Our target is the SEA domain of the Caenorhabditis elegans transmembrane cell adhesion receptor mua-3: EVQETPFELRVVTRDQRPLMYSTEFGSQKSPSYVEIVELFEKNMARTFGGTSLAPRYVNTKVDYITHPKTKNSSWDQGLLFKYEVQTTKSQSQPIDECELWKQMQASLDRTNGAIGGGSLRVASDTD

Our starting binder is an antibody Fv: VH: QVQLVQSGAEVKKPGASVKVSCKAFGYPFTFYYIHWVRQAPGQGLEWVGWISTGSGKTNYAQKFQGRVTMTRDTSISTAYMELSRLRSDDTAVYYCARNFIRRSGLAIWGQGTMVTVSS VL: DIQMTQSPSSVSASVGDRVTIACRASESIILDLNWYQQRPGKAPQLLIYAASKLQSGVPSRFSGSGSGTDFTLTINSLQPEDFATYYCQQDYDVPWTFGGGTKLEIK

Folding the sequences together gives this model.
Amino acid sequence: EVQETPFELRVVTRDQRPLMYSTEFGSQKSPSYVEIVELFEKNMARTFGGTSLAPRYVNTKVDYITHPKTKNSSWDQGLLFKYEVQTTKSQSQPIDECELWKQMQASLDRTNGAIGGGSLRVASDTD
Amino acid sequence: QVQLVQSGAEVKKPGASVKVSCKAFGYPFTFYYIHWVRQAPGQGLEWVGWISTGSGKTNYAQKFQGRVTMTRDTSISTAYMELSRLRSDDTAVYYCARNFIRRSGLAIWGQGTMVTVSS
Amino acid sequence: DIQMTQSPSSVSASVGDRVTIACRASESIILDLNWYQQRPGKAPQLLIYAASKLQSGVPSRFSGSGSGTDFTLTINSLQPEDFATYYCQQDYDVPWTFGGGTKLEIK
């Protein structure tokens, strides 16, 4: 009954403090993982709750957190959230990933990268 | 609907350059990275690099640094890969591929462009 | 660079068999592992992303498992259209790297 659309975001700060990947974020049982995932999911709900897509939004589910490491070490900071946005299915009014991303991007632009205006802040992964 | 269509096969001599095009259809071109992957005959897959179609920023595998140039023309939704100073071991099929929007995983692939480098 | 090692390099199996293909990374890639199928003369197609997530349109007889350094692709009840070469690929760190491939031949 729900449609899942996969995304990822690099979250670089919490409460203006740098986030660095560590093994605690790689374990889905750790208190640090559970806490930051709940925060991420709540703030994502706030993001979509303020959009025209709110009636179709169901939930955000984090699949896992991984290291944002690249050969270019300027990207070592942060946590890379791998997640799905869940929406209601409709053949007559389908929602595609581009519309979901546009709404998310617009929200992030309005808050200077703060997910749902909360304490988690993203980097611009496209530049 | 969503597809990537590549330019036709090329035959080149060693020392020459080749430029392969990859035209995107059915989606907003600048929302996705374009990746280039090659495959020598009978061999496995090798990642060459990616380009951010929005900004033009690139990332190349070190093996190709200095010989590869990736560009794009957003007005015609087309990405390009140019490989210079060709040698016989550059003979391969070159694929372009697109990820999910802001997520890894190469979900959409072009049909491939055979580049043959022979003396 | 992160090296990806696949085994076996080839396997022969019959329709209806269960086949497993292993992929090992030279360092932990957490769950950043994709599987692709490539039929002869065709471009690769994404089967599985994030180690275990099935791409849209992929039959449920395909499954992926593993984390860290050790990953497995499983095909239950092999079908004639499954003969192809299978590649694992990490997208944890650049350069992205592929395994050497596993050629699956149908007896």

Binder residues carry HC or LC for heavy or light chain, and residues without a prefix are the target's. Numbering runs sequentially along each chain, not by an antibody scheme. All structures and binding outcomes here are predictions, with no measured affinity behind them.

At the site, the HC loops meet a strand at P6 to E8, a helix bearing E97, C98, W101 and K102, and the terminal D127. The LC covers strand residues around D63, Y64, K82 and E84.

## Round 1: HC S52K

We begin in CDR-H2, where HC S52 only grazes D127. Lysine brings a predicted gain and enters the working design. It lies against D127 and forms a salt bridge, so added reach and a complementary charge probably help.

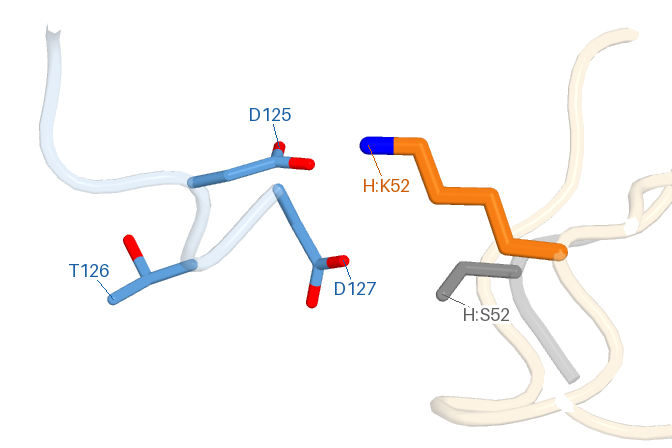
HC S52K beside D125, T126 and D127, with the old side chain gray, the new one orange and target residues blue. In every panel, a dashed line is a polar contact in that particular model; the text goes by what most predictions agree on, which may be fewer bonds.

## Round 2: LC K53Q

Glutamine replaces a lysine that forms a salt bridge with D63 but also sits near the positive K61. Computed binding falls sharply. The complex cannot be modelled with confidence, so we can only suspect that the lost charge pair is responsible.

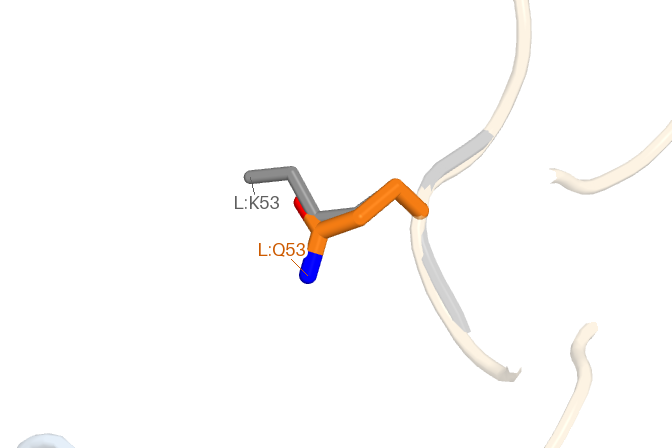
LC K53Q, with the old binder laid onto the new pose and no target residue close enough to draw.

## Round 3: HC R103A

In CDR-H3, HC R103 currently rests on P6. Trimming it to alanine leaves predicted binding about unchanged, and arginine stays. Alanine touches P6 and F7, which suggests that the long, charged side chain is dispensable in this setting.

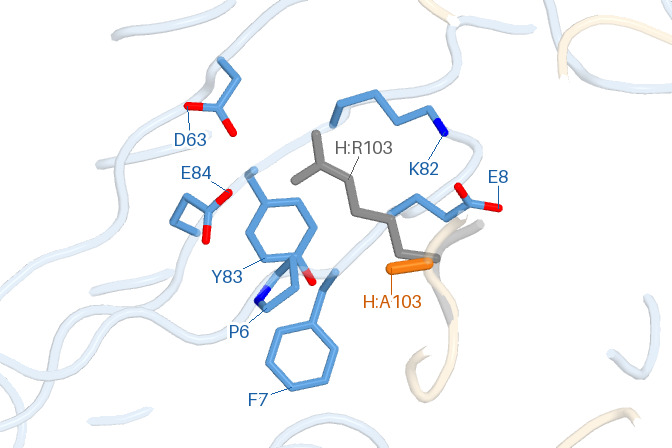
HC R103A among P6, F7, E8, D63, K82 and E84.

## Round 4: HC G105I

HC G105, which has no stable target contact, becomes isoleucine. The variant ranks higher, and we carry it forward. Isoleucine makes no stable contact either, but hydrogen bonds appear from the HC I101 backbone to E97 and from HC R103 to the F7 backbone. The benefit may come through the loop's shape.

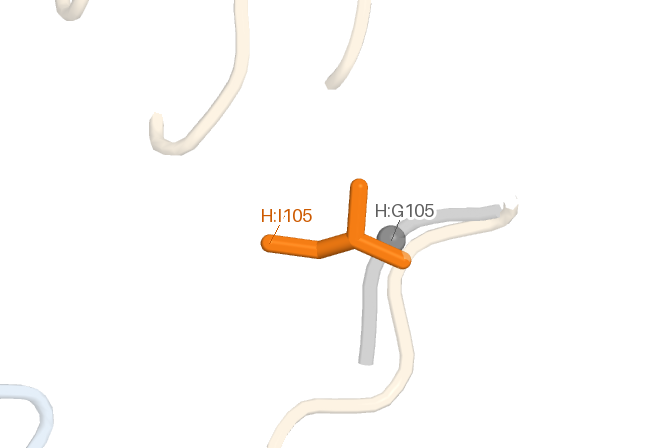
HC G105I, with no target residue near enough to show.

## Round 5: HC R103G

By now HC R103 lies along P6, F7, E8 and K82 and pairs with D63 and E84. With glycine, predicted binding is reduced, and only a glancing contact with E8 remains. Since alanine is tolerated, extra backbone flexibility may matter more than the missing charge.

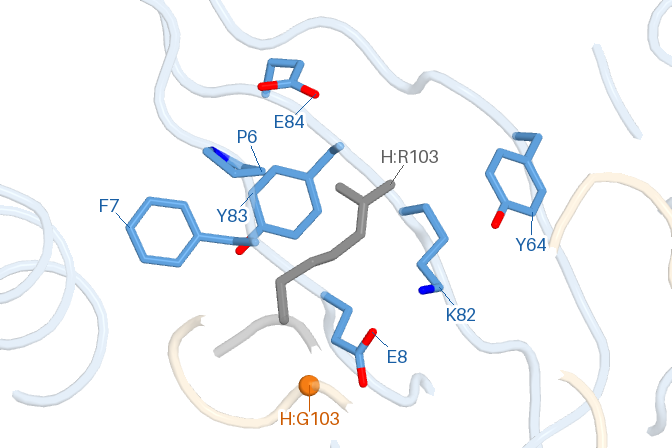
HC R103G with P6, F7, E8, K82 and E84.

## Round 6: LC D91E

LC D91 in CDR-L3 makes no lasting contact, and glutamate lengthens it by one carbon. Computed binding goes up, so the edit joins the working design. The longer acid forms a salt bridge with K82, which apparently outweighs its closeness to the negative E8. HC F100 also moves from P6 onto F7 and C98.

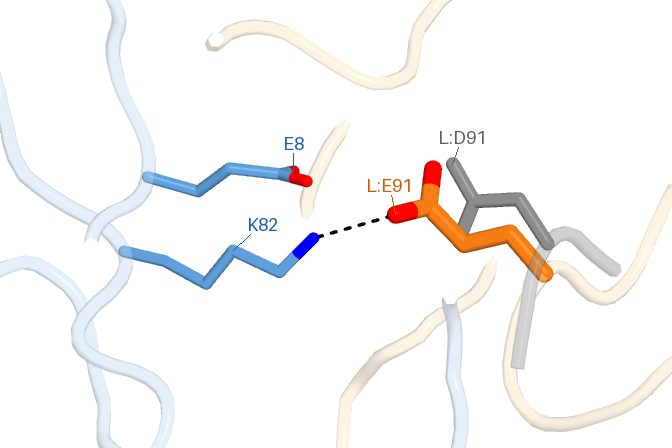
LC D91E beside E8 and K82.

## Round 7: HC Y33K

The ring of HC Y33 lies against K71. Exchanging it for lysine gives a predicted loss. The new side chain merely brushes D127, so it seems to give up useful packing without securing a salt bridge.

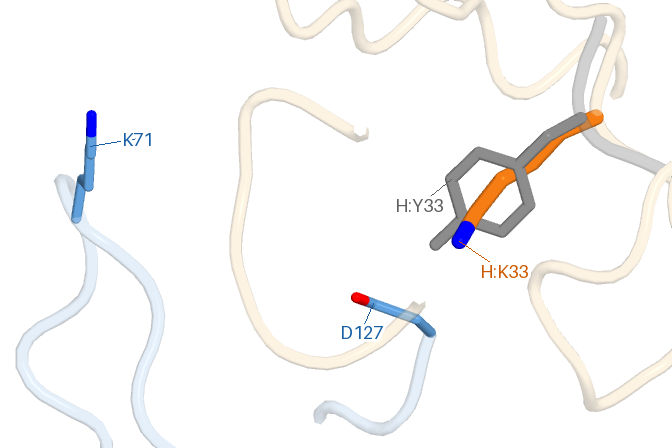
HC Y33K with K71 and D127.

## Round 8: HC N99Q

Next, HC N99, in faint contact with K71, becomes the longer glutamine. The variant ranks about level, and asparagine stays. Glutamine finds no steady partner, consistent with a position that contributes little directly.

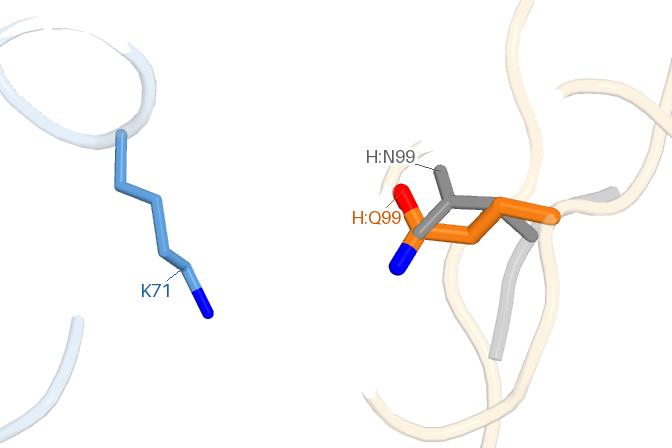
HC N99Q near K71.

## Round 9: HC I105V

In the current working design, HC I105 touches P6. Shortening it to valine makes little difference to computed binding, and we keep isoleucine. Valine loses the steady P6 contact, which supports the idea that this position mainly shapes the loop.

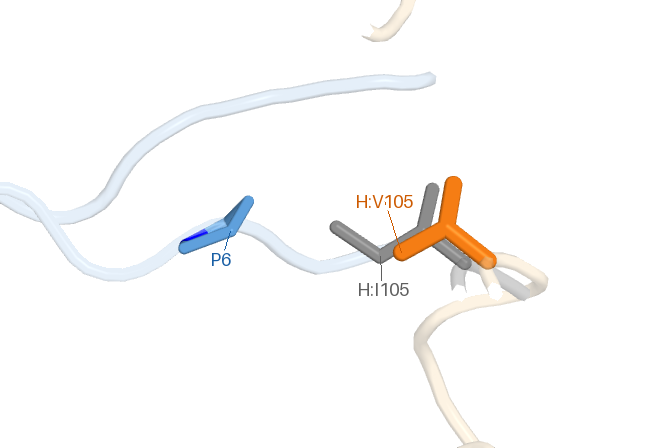
HC I105V near P6.

## Round 10: HC R103Y

HC R103 now touches P6 and forms a salt bridge with E97. Tyrosine in its place ranks lower. The ring contacts P6, F7 and K82, but the salt bridge is gone and HC F100 leaves F7, E97 and C98. A rigid ring may fit this spot less easily than a flexible arginine or a small alanine.

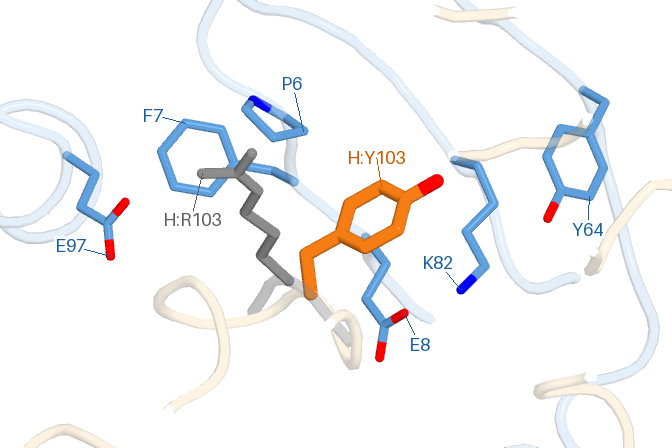
HC R103Y among P6, F7, K82 and E97.

## Round 11: HC R103I

The same arginine, with its P6 and E97 contacts, becomes isoleucine. The predicted loss is large. Isoleucine sits against F7 and E8, and the binder shifts on the target. Branching close to the backbone may distort the loop in a way alanine does not.

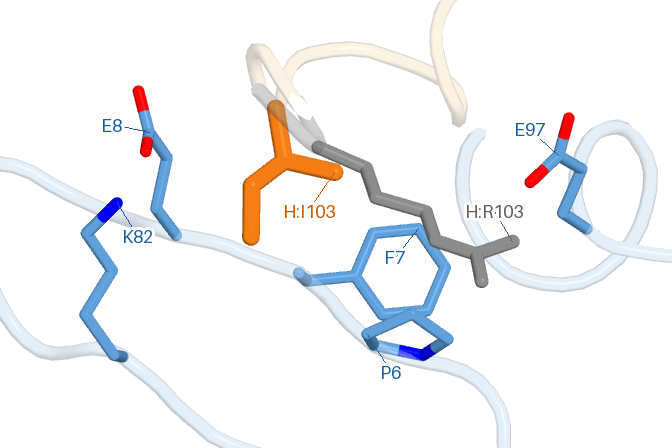
HC R103I with P6, F7, E8, K82 and E97.

## Round 12: HC S104D

HC S104 hydrogen-bonds to E8 through both backbone and side chain. With aspartate, computed binding goes down. A salt bridge to K71 forms, but the bonds to E8 give way to two neighbouring negative charges, probably a poor trade.

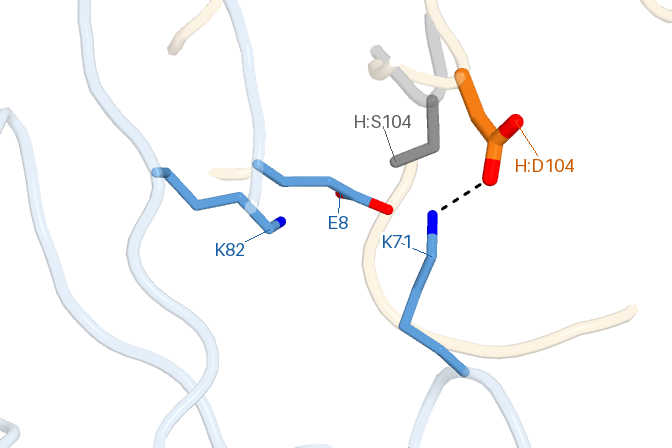
HC S104D beside E8, K71 and K82.

## Round 13: HC R102M

HC R102 pairs backbone to backbone with E8, lies against W101 and T126, and hydrogen-bonds to T126. Methionine here ranks far lower. It keeps the E8 bond and the W101 contact but loses T126, suggesting that arginine's charged, hydrogen-bonding tip matters.

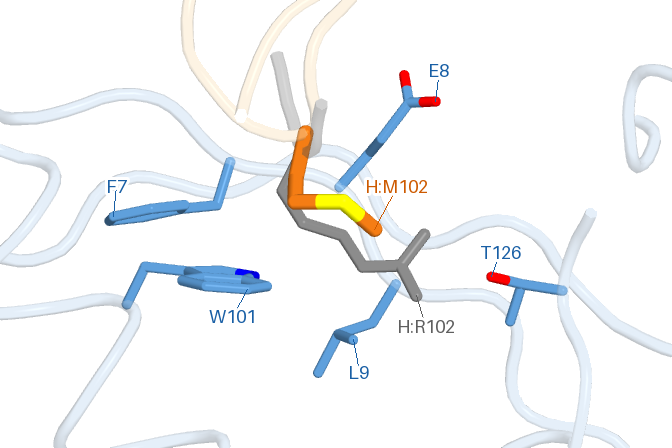
HC R102M with E8, W101 and T126.

## Round 14: HC Y32L

In CDR-H1, HC Y32 rests on E97 and C98 and hydrogen-bonds to E97. When it becomes leucine, predicted binding is greatly reduced. Leucine holds no stable contact, presumably because it lacks both the reach and the hydroxyl of tyrosine.

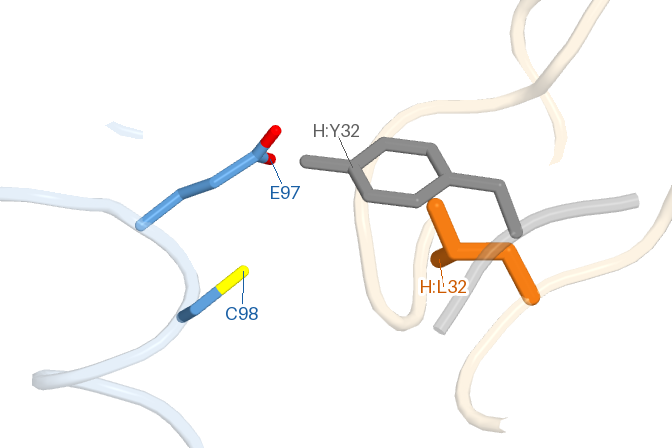
HC Y32L beside E97 and C98.

## Round 15: HC R102W

We return to HC R102, the partner of E8, W101 and T126, this time with tryptophan. Computed binding drops steeply. The ring touches E8, W101 and D125, but the hydrogen bonds to E8 and T126 disappear. As with methionine, packing seems unable to replace arginine's polar interactions.

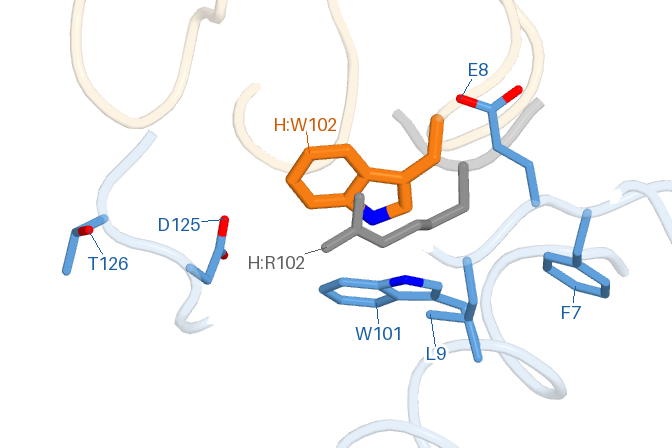
HC R102W among E8, W101, D125 and T126.

## Round 16: HC K52N

HC K52 only skims D127 in the current model, and asparagine takes its place. The result is a predicted loss, even though asparagine hydrogen-bonds to D127. That contact does not explain the outcome. Since lysine also outranks serine, longer-range attraction to the acidic terminus may be what counts.

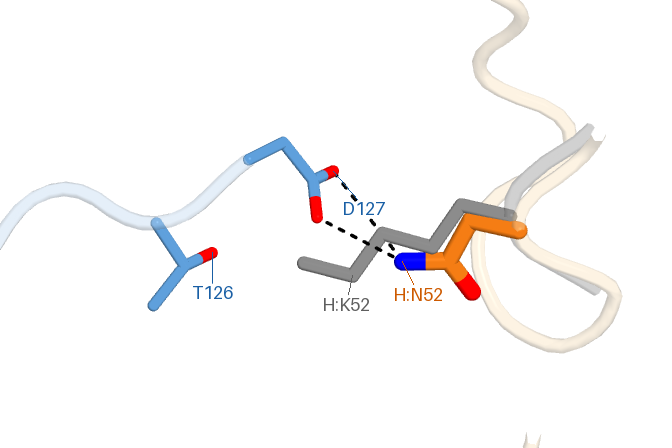
HC K52N near T126 and D127.

## Round 17: HC F100V

HC F100 nestles among F7, E97, C98 and W101. A valine there ranks far below the working design. It touches only P6, and the backbone bonds from HC R102 and HC S104 to E8 vanish. The ring likely fills the space between strand and helix while bracing its own loop.

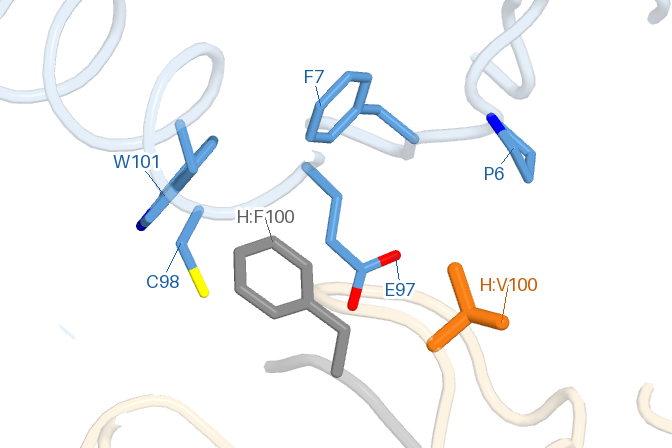
HC F100V with P6, F7, E97, C98 and W101.

## Round 18: HC F31I

Isoleucine replaces HC F31, which leans on C98 and K102. Predicted binding is much reduced. Isoleucine keeps C98 but misses K102, and HC Y32 loses its hydrogen bond to E97. The larger ring may help seat CDR-H1 on the helix.

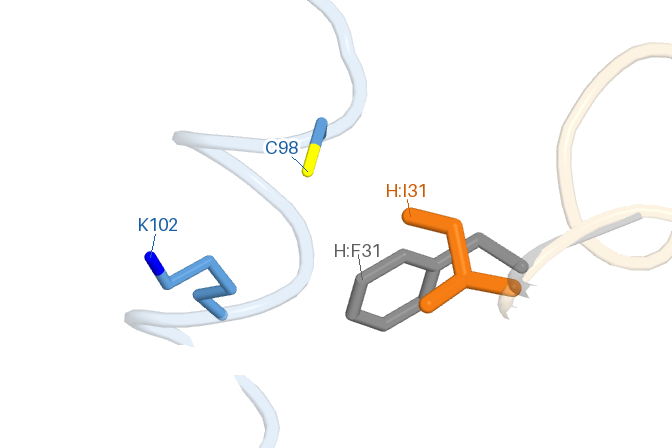
HC F31I beside C98 and K102.

## What the predictions favor

The highest-ranked design in this series is HC S52K + HC G105I + LC D91E, with a confidently modelled interface and a large predicted gain over the start: VH: QVQLVQSGAEVKKPGASVKVSCKAFGYPFTFYYIHWVRQAPGQGLEWVGWIKTGSGKTNYAQKFQGRVTMTRDTSISTAYMELSRLRSDDTAVYYCARNFIRRSILAIWGQGTMVTVSS VL: DIQMTQSPSSVSASVGDRVTIACRASESIILDLNWYQQRPGKAPQLLIYAASKLQSGVPSRFSGSGSGTDFTLTINSLQPEDFATYYCQQEYDVPWTFGGGTKLEIK

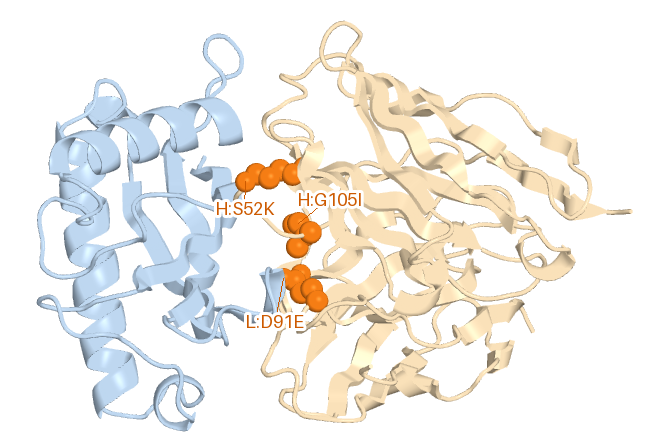
The whole final complex, with the target pale blue, the binder pale orange and side chains that differ from the start as orange spheres.

So what does this target want? Against its helix, the predictions favor aromatic rings at HC F31, HC Y32 and HC F100, where smaller aliphatic replacements cost heavily. They also prefer tyrosine to lysine at HC 33, next to K71. Along the E8 strand, they favor arginine at HC 102, reaching to W101 and T126, and a small hydrogen-bonding serine at HC 104.

Around that core, they favor complementary charges with enough reach: lysine at LC 53 for D63, lysine at HC 52 near D127, and glutamate at LC 91 for K82. Within CDR-H3, isoleucine or valine suits HC 105, and HC 103 takes arginine or, in the one setting tested, alanine.

For predicted binding, avoid glycine at either of those loop positions, tyrosine or isoleucine at HC 103, hydrophobic replacements at HC 102, an acid at HC 104, and losing the positive charge at LC 53.